Side-chain chemistry at a nanobody interface with Fdx4

The target is Fdx4 from Desulfobacterales, possibly a single domain of the protein. The site spans loops and short helices, mixing hydrophobic and acidic side chains with accessible backbone. The binder is a nanobody, and both chains are numbered sequentially. All structures and binding effects are computed predictions rather than measurements.

Target sequence: MSYTIKDECIGCEVCKRLCPVDAIYGEKETVQKIDDALCIDCGACGKICPKGAIYDNFGVQCEIVKRSKWDRPRFNLSQCTACLSCVEICPVQCILIPDIETVEKDRLYPYLDDNKICIGCGFCELKCPVEAITMIS

Starting nanobody: QVQLQESGGGLVQAGGSLRLSCAASGSSISSYRMGWYRQAPGKLRELVAAIDTKGSTIYADSVKGRFTISRDNAKNTVYLQMNSLKAEDTAVYYCNAYRRADGILDHYWGQGTQVTVSS

A model of the two together, with the target as the first chain:
């Protein structure tokens, strides 16, 4: 039920370094493995693999995506209720709450801290109860 | 890490007062922004009040002038004084702790305490 790594893998370990839950293991230059008990199905490993060695939880081979084209959340603040569900679900903690002294309003709206940290998983969009988050590339 | 336990909820008549407490354990709250959120049945969780490490506060419009958040770092406890209660204040109230340091986000919730305001 998780992502898997197959024999196209050359053991470069880029997926291992990226994994937000440290689910990927193996020796350098050998076929790496995914611990299915730890995997959260975020898909980041499939997008980064230069050999197409990673297969999704339906057995479909993942395609590499240029890092600059990975999706990022955009927040529609007119709909946002500041409930913080997106802060809680983010596996890389890239969604933050502003400092009280920096806000001019009575709400602490979440925001994306640094585009480089986001892995484009879309969990924040999925968990938003008011559809205030849209993933864009 | 930080465990949060709310207390002080209960049934109260409209116009009455309650004081909620949030006792923290496992770590000091002195470096945390602390807050109270609430959730009524069928509604989304919303901010009630928050207080940062420097004592600056923010309140939802619906509670301004009626509720006061305070912190006592020596007792590792945060309070919400609720005055002039209305039926619309009926909800489960949750304590919240938030801190971001060195790229690490620490974010914790309590289990909640029920406040019921009878008319």
């Amino acid at each position: 039920m998780s992502y898997t790594i197959k024999d196209e893998c050359i053991g470069c370990e880029v997926c291992k370094r990226l994994c937000p839950v440290d689910a990927i293991y193996g020796e350098k230059e050998t076929v790496q493995k995914i611990d299915d008990a730890l995997c959260i199905d975020c898909g980041a490993c499939g997008k980064i693999c230069p050999k197409g060695a990673i297969y999704d939880n339906f057995g479909v081979q993942c395609e590499i995506v240029k890092r600059s084209k990975w999706d990022r959340p955009r927040f529609n603040l007119s709909q946002c209720t500041a409930c913080l569900s997106c802060v809680e679900i983010c596996p890389v903690q890239c969604i933050l709450i502003p400092d009280i002294e920096t806000v001019e309003k009575d709400r602490l709206y979440p925001y994306l801290d640094d585009n480089k940290i986001c892995i484009g998983c879309g969990f924040c969009e999925l968990k938003c109860p008011v559809e205030a988050i849209t993933m864009i590339s | 890490q930080v465990q949060l336990q709310e207390s002080g909820g209960g049934l109260v008549q409209a116009g009455g007062s309650l004081r909620l407490s949030c006792a923290a354990s496992g770590s000091s709250i002195s470096s945390y922004r602390m807050g109270w959120y609430r959730q009524a049945p069928g509604k989304l969780r919303e901010l009630v009040a928050a207080i940062d490490t420097k004592g600056s506060t923010i309140y939802a419009d619906s509670v301004k002038g009626r509720f006061t958040i305070s912190r006592d770092n020596a007792k590792n406890t945060v309070y919400l004084q609720m005055n002039s209660l209305k039926a619309e204040d009926t909800a489960v109230y949750y304590c919240n702790a938030y801190r971001r340091a060195d790229g690490i986000l620490d974010h914790y919730w309590g289990q909640g305490t029920q406040v019921t305001v009878s008319s």

1. Binder alanine 50, grazing target Ile100 and Leu108, changes to tyrosine, and arginine 100, contacting target Leu96 and Asp113, to threonine. In this model, the pair leaves the binder far worse at binding. Tyr50 packs against target Ile97, Ile100 and Leu108, while Thr100 keeps only Leu96. Crowding at position 50 may be responsible, although neither substitution is tested alone.

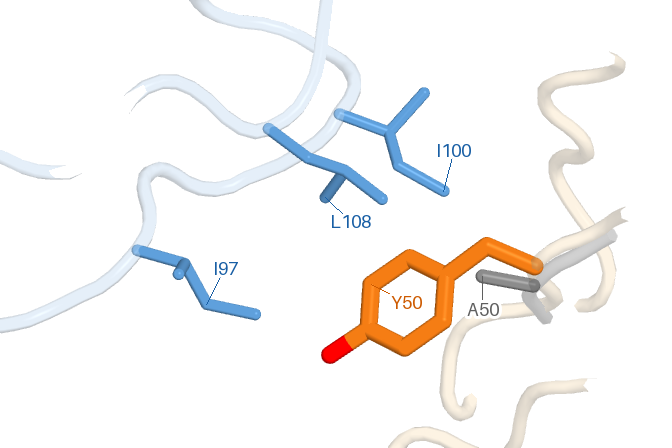
Alanine 50 to tyrosine near target Ile97, Ile100 and Leu108, with the old side chain gray, the new orange and target residues blue. The close-ups each come from a single predicted structure, whose polar contacts are dashed; the discussion ignores those that don't recur across predictions.

2. Binder arginine 33, resting on target Ile100 and Leu108, changes to isoleucine, and serine 56, skimming target Ile100, to methionine. With both present, predicted binding appears diminished. Met56 meets target Glu101, but Ile33 only brushes target Pro98 and Ile100, suggesting that it lacks reach.

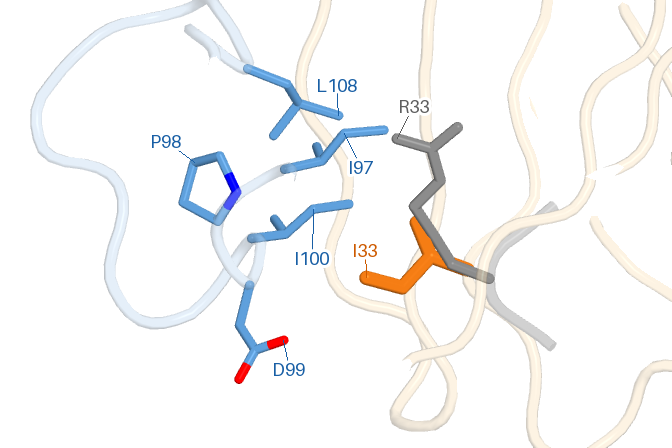
Arginine 33 to isoleucine near target Pro98, Ile100 and Leu108.

3. Binder aspartate 52, close to target Glu101, changes to asparagine, and threonine 57, grazing target Ile100, to isoleucine. According to the model, binding increases, and both substitutions are retained. Asn52 packs against target Ile100 and, like binder Ser56, now hydrogen-bonds to Glu101. Relief of repulsion between acids is the likely reason, since Ile57 remains peripheral.

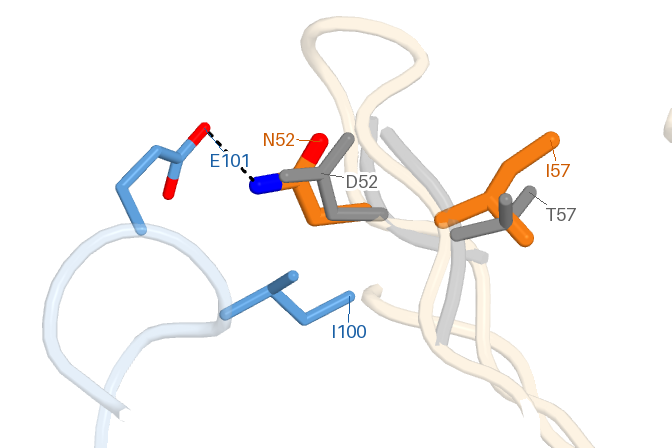
Aspartate 52 to asparagine and threonine 57 to isoleucine near target Ile100 and Glu101.

4. Binder lysine 54 changes to tryptophan and tyrosine 59 to isoleucine; the originals lightly touch target Glu101 and Asp106, respectively. Following these substitutions, predicted binding is much weaker than for the best design so far. The binder cannot be placed reliably. Losing a positive charge beside an acid may matter, but such slight contacts explain little.

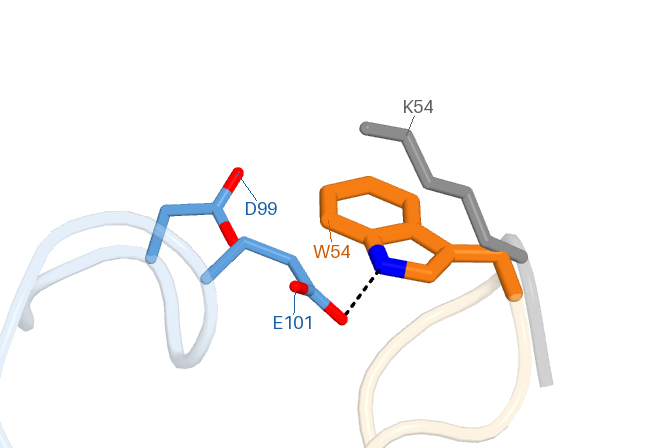
Lysine 54 to tryptophan near target Asp99 and Glu101.

5. Binder serine 56 changes to arginine, isoleucines 57 and 58 to threonine, and arginine 100 to lysine. Ser56 bonds to target Glu101, Ile57 skims Ile100, Ile58 covers Ile100, Asp106 and Leu108, and Arg100 contacts Leu96 and Asp113. In this model, the combination leaves the binder worse at binding. Arg56 forms a salt bridge with target Glu101, Thr58 bonds to the Asp106 backbone, and Lys100 preserves arginine's contacts. Reduced hydrophobic bulk at position 58 may outweigh the polar gains.

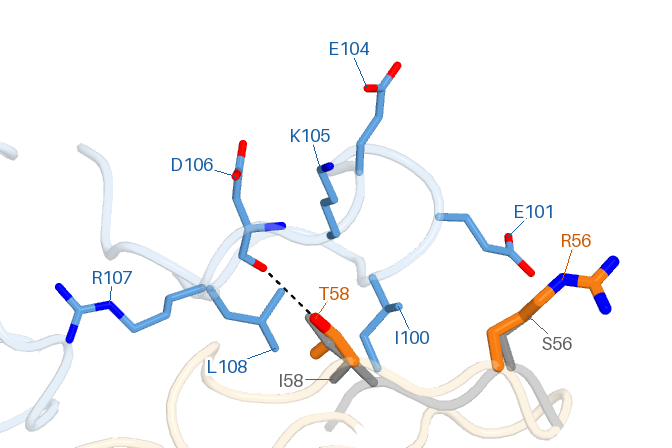
Isoleucine 58 to threonine and serine 56 to arginine near target Ile100, Glu101, Asp106 and Leu108.

6. Binder isoleucine 57, grazing target Ile100, and tyrosine 98, which packs against target Ile97 and hydrogen-bonds to its backbone, both change to methionine. In their presence, predicted binding appears greatly diminished. No dependable arrangement emerges, plausibly because methionine lacks tyrosine's ring and hydroxyl.

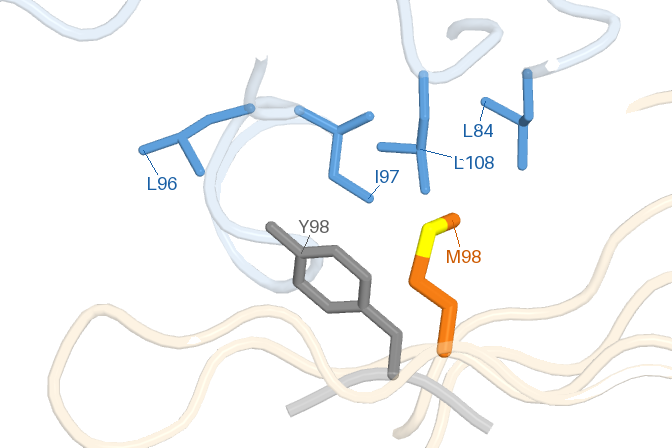
Tyrosine 98 to methionine near target Leu96 and Ile97.

7. Binder alanine 50, skimming target Ile100 and Leu108, changes to valine, and asparagine 52, engaging target Ile100 and Glu101, to glutamine. According to the model, binding decreases. Val50 packs against target Leu108, but Gln52 loses the hydrogen bond, and binder Ile58 loses its packing on target Ile100 and Asp106. The larger side chains may displace this loop.

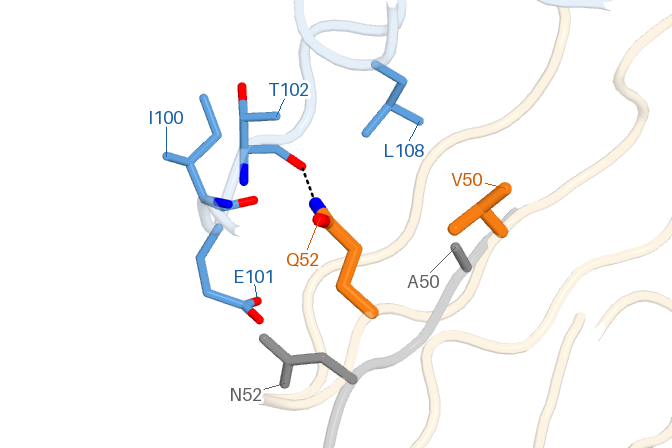
Asparagine 52 to glutamine and alanine 50 to valine near target Ile100, Glu101 and Leu108.

8. Binder tyrosine 98, bonded to the target Ile97 backbone, and leucine 105, contacting target Gln93 and Leu96, both change to phenylalanine. Afterwards, the binder is predicted to bind far more weakly. Its position is uncertain. Phe98 keeps the ring, so the missing hydroxyl is suspect, although Phe105 could also be responsible.

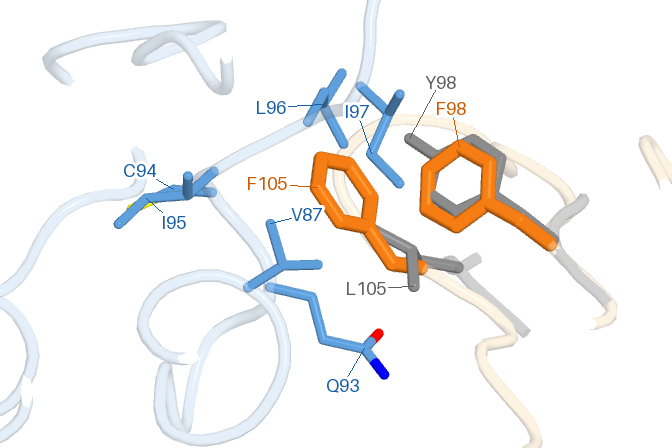
Leucine 105 and tyrosine 98 to phenylalanine, overlaid on the earlier pose near target Gln93, Leu96 and Ile97.

9. Binder asparagine 52 changes to glycine, isoleucine 57 to valine, tyrosine 98 to isoleucine and arginine 100 to leucine. The originals contact target Ile100 and Glu101, Ile100 faintly, Ile97, and Leu96 and Asp113, respectively. In this model, the set leaves the binder much worse at binding. No convincing complex forms, perhaps because several polar anchors disappear together.

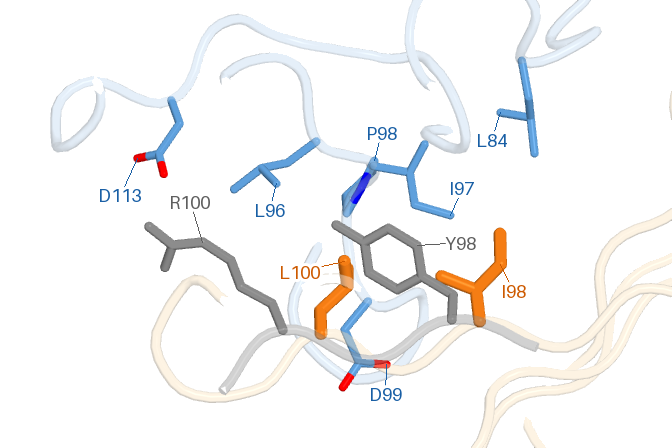
Arginine 100 to leucine and tyrosine 98 to isoleucine near target Leu96, Ile97 and Asp113.

10. Binder arginine 33, against target Leu108, changes to glutamine, and aspartate 106, without a persistent contact, to tyrosine. With both present, predicted binding appears enhanced, and they are carried forward. Gln33 packs against target Ile100 and hydrogen-bonds to the Pro98 and Ile100 backbone. Binder Asn52 switches to target Asp99, while Lys54 pairs with Glu101. The amide probably suits this exposed backbone, although Tyr106, still unengaged, could contribute indirectly.

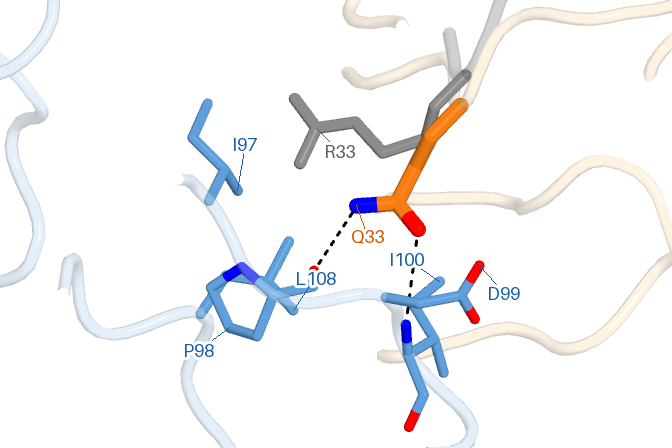
Arginine 33 to glutamine near target Pro98, Ile100 and Leu108.

11. Binder lysine 54, paired with target Glu101, changes to glutamine, and arginine 100, contacting target Leu96 and Asp113, to glycine. According to the model, binding decreases sharply. The binder has no well-defined placement, possibly because the salt bridges and the Leu96 packing are removed at once.

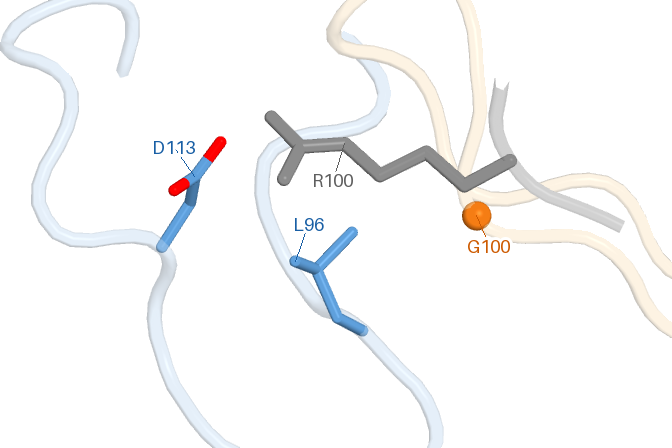
Arginine 100 to glycine, overlaid on the earlier pose near target Leu96 and Asp113.

12. Binder isoleucine 104, brushing target Gln93, changes to proline, and histidine 107, against target Leu84, Val87 and Ile97, to glutamate. Following this pair, predicted binding is far weaker. Pro104 makes no lasting contact, Glu107 keeps only Val87, and binder Trp109 loses its hydrogen bond to target Glu88. An acid probably suits this hydrophobic patch poorly, and proline may distort the loop.

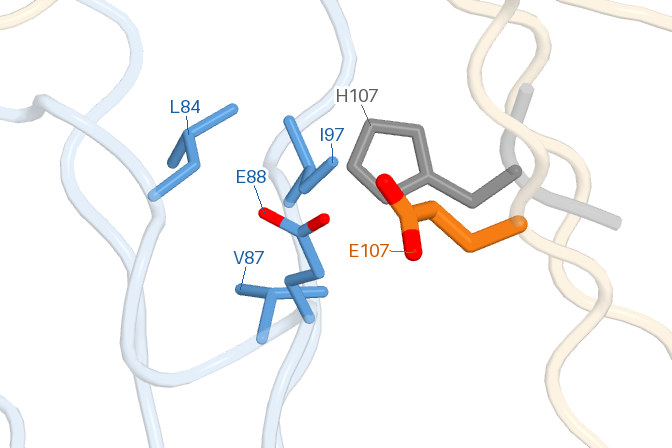
Histidine 107 to glutamate near target Leu84, Val87, Glu88 and Ile97.

13. Binder serine 56, bonded to target Glu101, changes to isoleucine, and arginine 100, contacting target Leu96 and Asp113, to phenylalanine. In this model, binding is about the same, and neither substitution is kept. Ile56 packs against target Glu101 and Phe100 against Leu96. The Asp113 salt bridge thus seems dispensable, at least with a ring in its place.

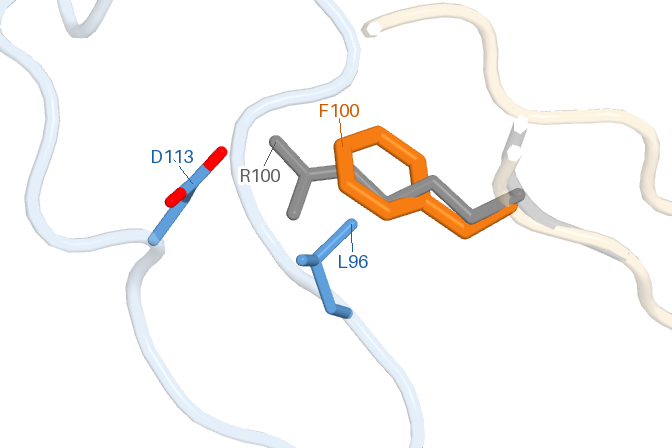
Arginine 100 to phenylalanine near target Leu96 and Asp113.

14. Binder isoleucine 57 changes to glutamine and isoleucine 104 to histidine; they graze target Ile100 and Gln93, respectively. Predicted binding appears essentially unaffected, and the best design so far stands. The new contacts are equally faint, suggesting that both positions are peripheral.

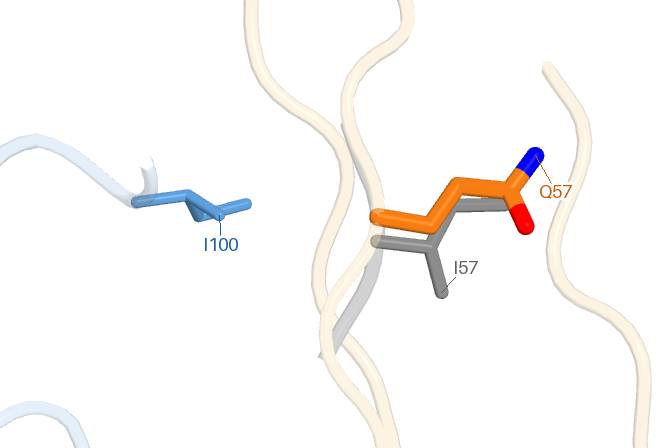
Isoleucine 57 to glutamine near target Ile100.

15. Binder glutamine 33 changes to phenylalanine, alanine 50 to valine, isoleucine 104 to tryptophan and leucine 105 to alanine. Gln33 bonds to target Pro98 and Ile100, Ala50 skims Ile100 and Leu108, Ile104 brushes Gln93, and Leu105 contacts Gln93 and Leu96. According to the model, binding falls steeply. The complex is unresolved; lost hydrogen bonds and altered packing could both contribute.

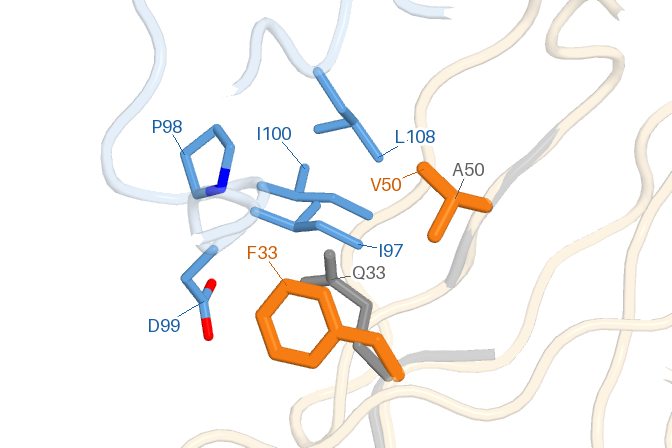
Glutamine 33 to phenylalanine and alanine 50 to valine, overlaid on the earlier pose near target Pro98, Ile100 and Leu108.

16. Binder isoleucine 58 and arginine 100 change to tyrosine, isoleucine 104 to arginine and histidine 107 to methionine. Ile58 contacts target Ile100 and Asp106, Arg100 meets Leu96 and Asp113, Ile104 grazes Gln93, and His107 covers Leu84, Val87 and Ile97. Following these substitutions, the binder is predicted to bind more strongly, and all are retained. Tyr58 additionally reaches target Leu108, Tyr100 keeps Leu96, Arg104 stays peripheral, and Met107 trades Ile97 for Glu88. Binder Arg45 and Leu47 gain backbone hydrogen bonds to target Thr81. Better hydrophobic fit may explain the gain, though no substitution is isolated.

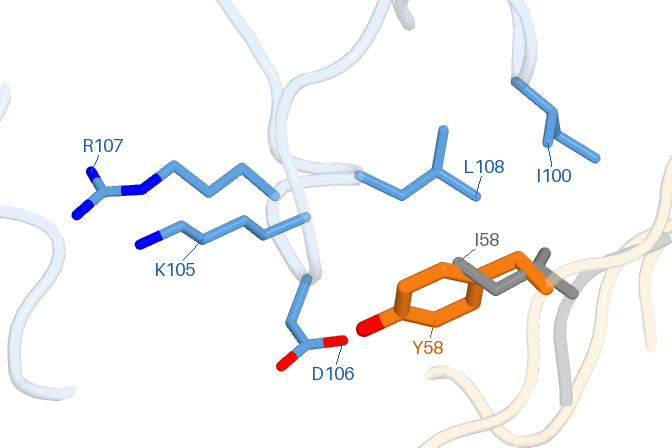
Isoleucine 58 to tyrosine near target Ile100, Asp106 and Leu108.

The best design overall combines rounds 3, 10 and 16, and is predicted to bind far better than the starting nanobody, with a confidently modelled interface.

Final nanobody: QVQLQESGGGLVQAGGSLRLSCAASGSSISSYQMGWYRQAPGKLRELVAAINTKGSIYYADSVKGRFTISRDNAKNTVYLQMNSLKAEDTAVYYCNAYRYADGRLYMYWGQGTQVTVSS

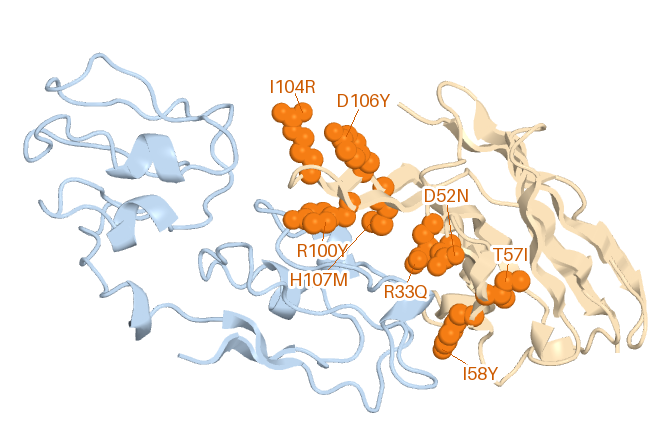
The final complex, with the target pale blue, the binder pale orange and side chains differing from the start as orange spheres.

The predictions favor hydrophobic cover for target Leu84 and Val87, supplied by binder Tyr37, Met107 and Trp109, with binder Arg45 pairing with target Glu88. They favor aromatic rings at binder position 58, over target Ile100 and Leu108, and position 100, over target Leu96. The target backbone is well served by binder Tyr98, Gln33 and Leu105, and its acidic Asp99 and Glu101 by binder Asn52, Lys54 and Ser56. Binder positions 57 and 104 appear more tolerant. Although substitutions are always tested in combination, the predictions argue against acids at binder positions 52 and 107, enlarging Ala50, hydrophobic residues at position 33, and replacing Tyr98, Lys54 or Leu105.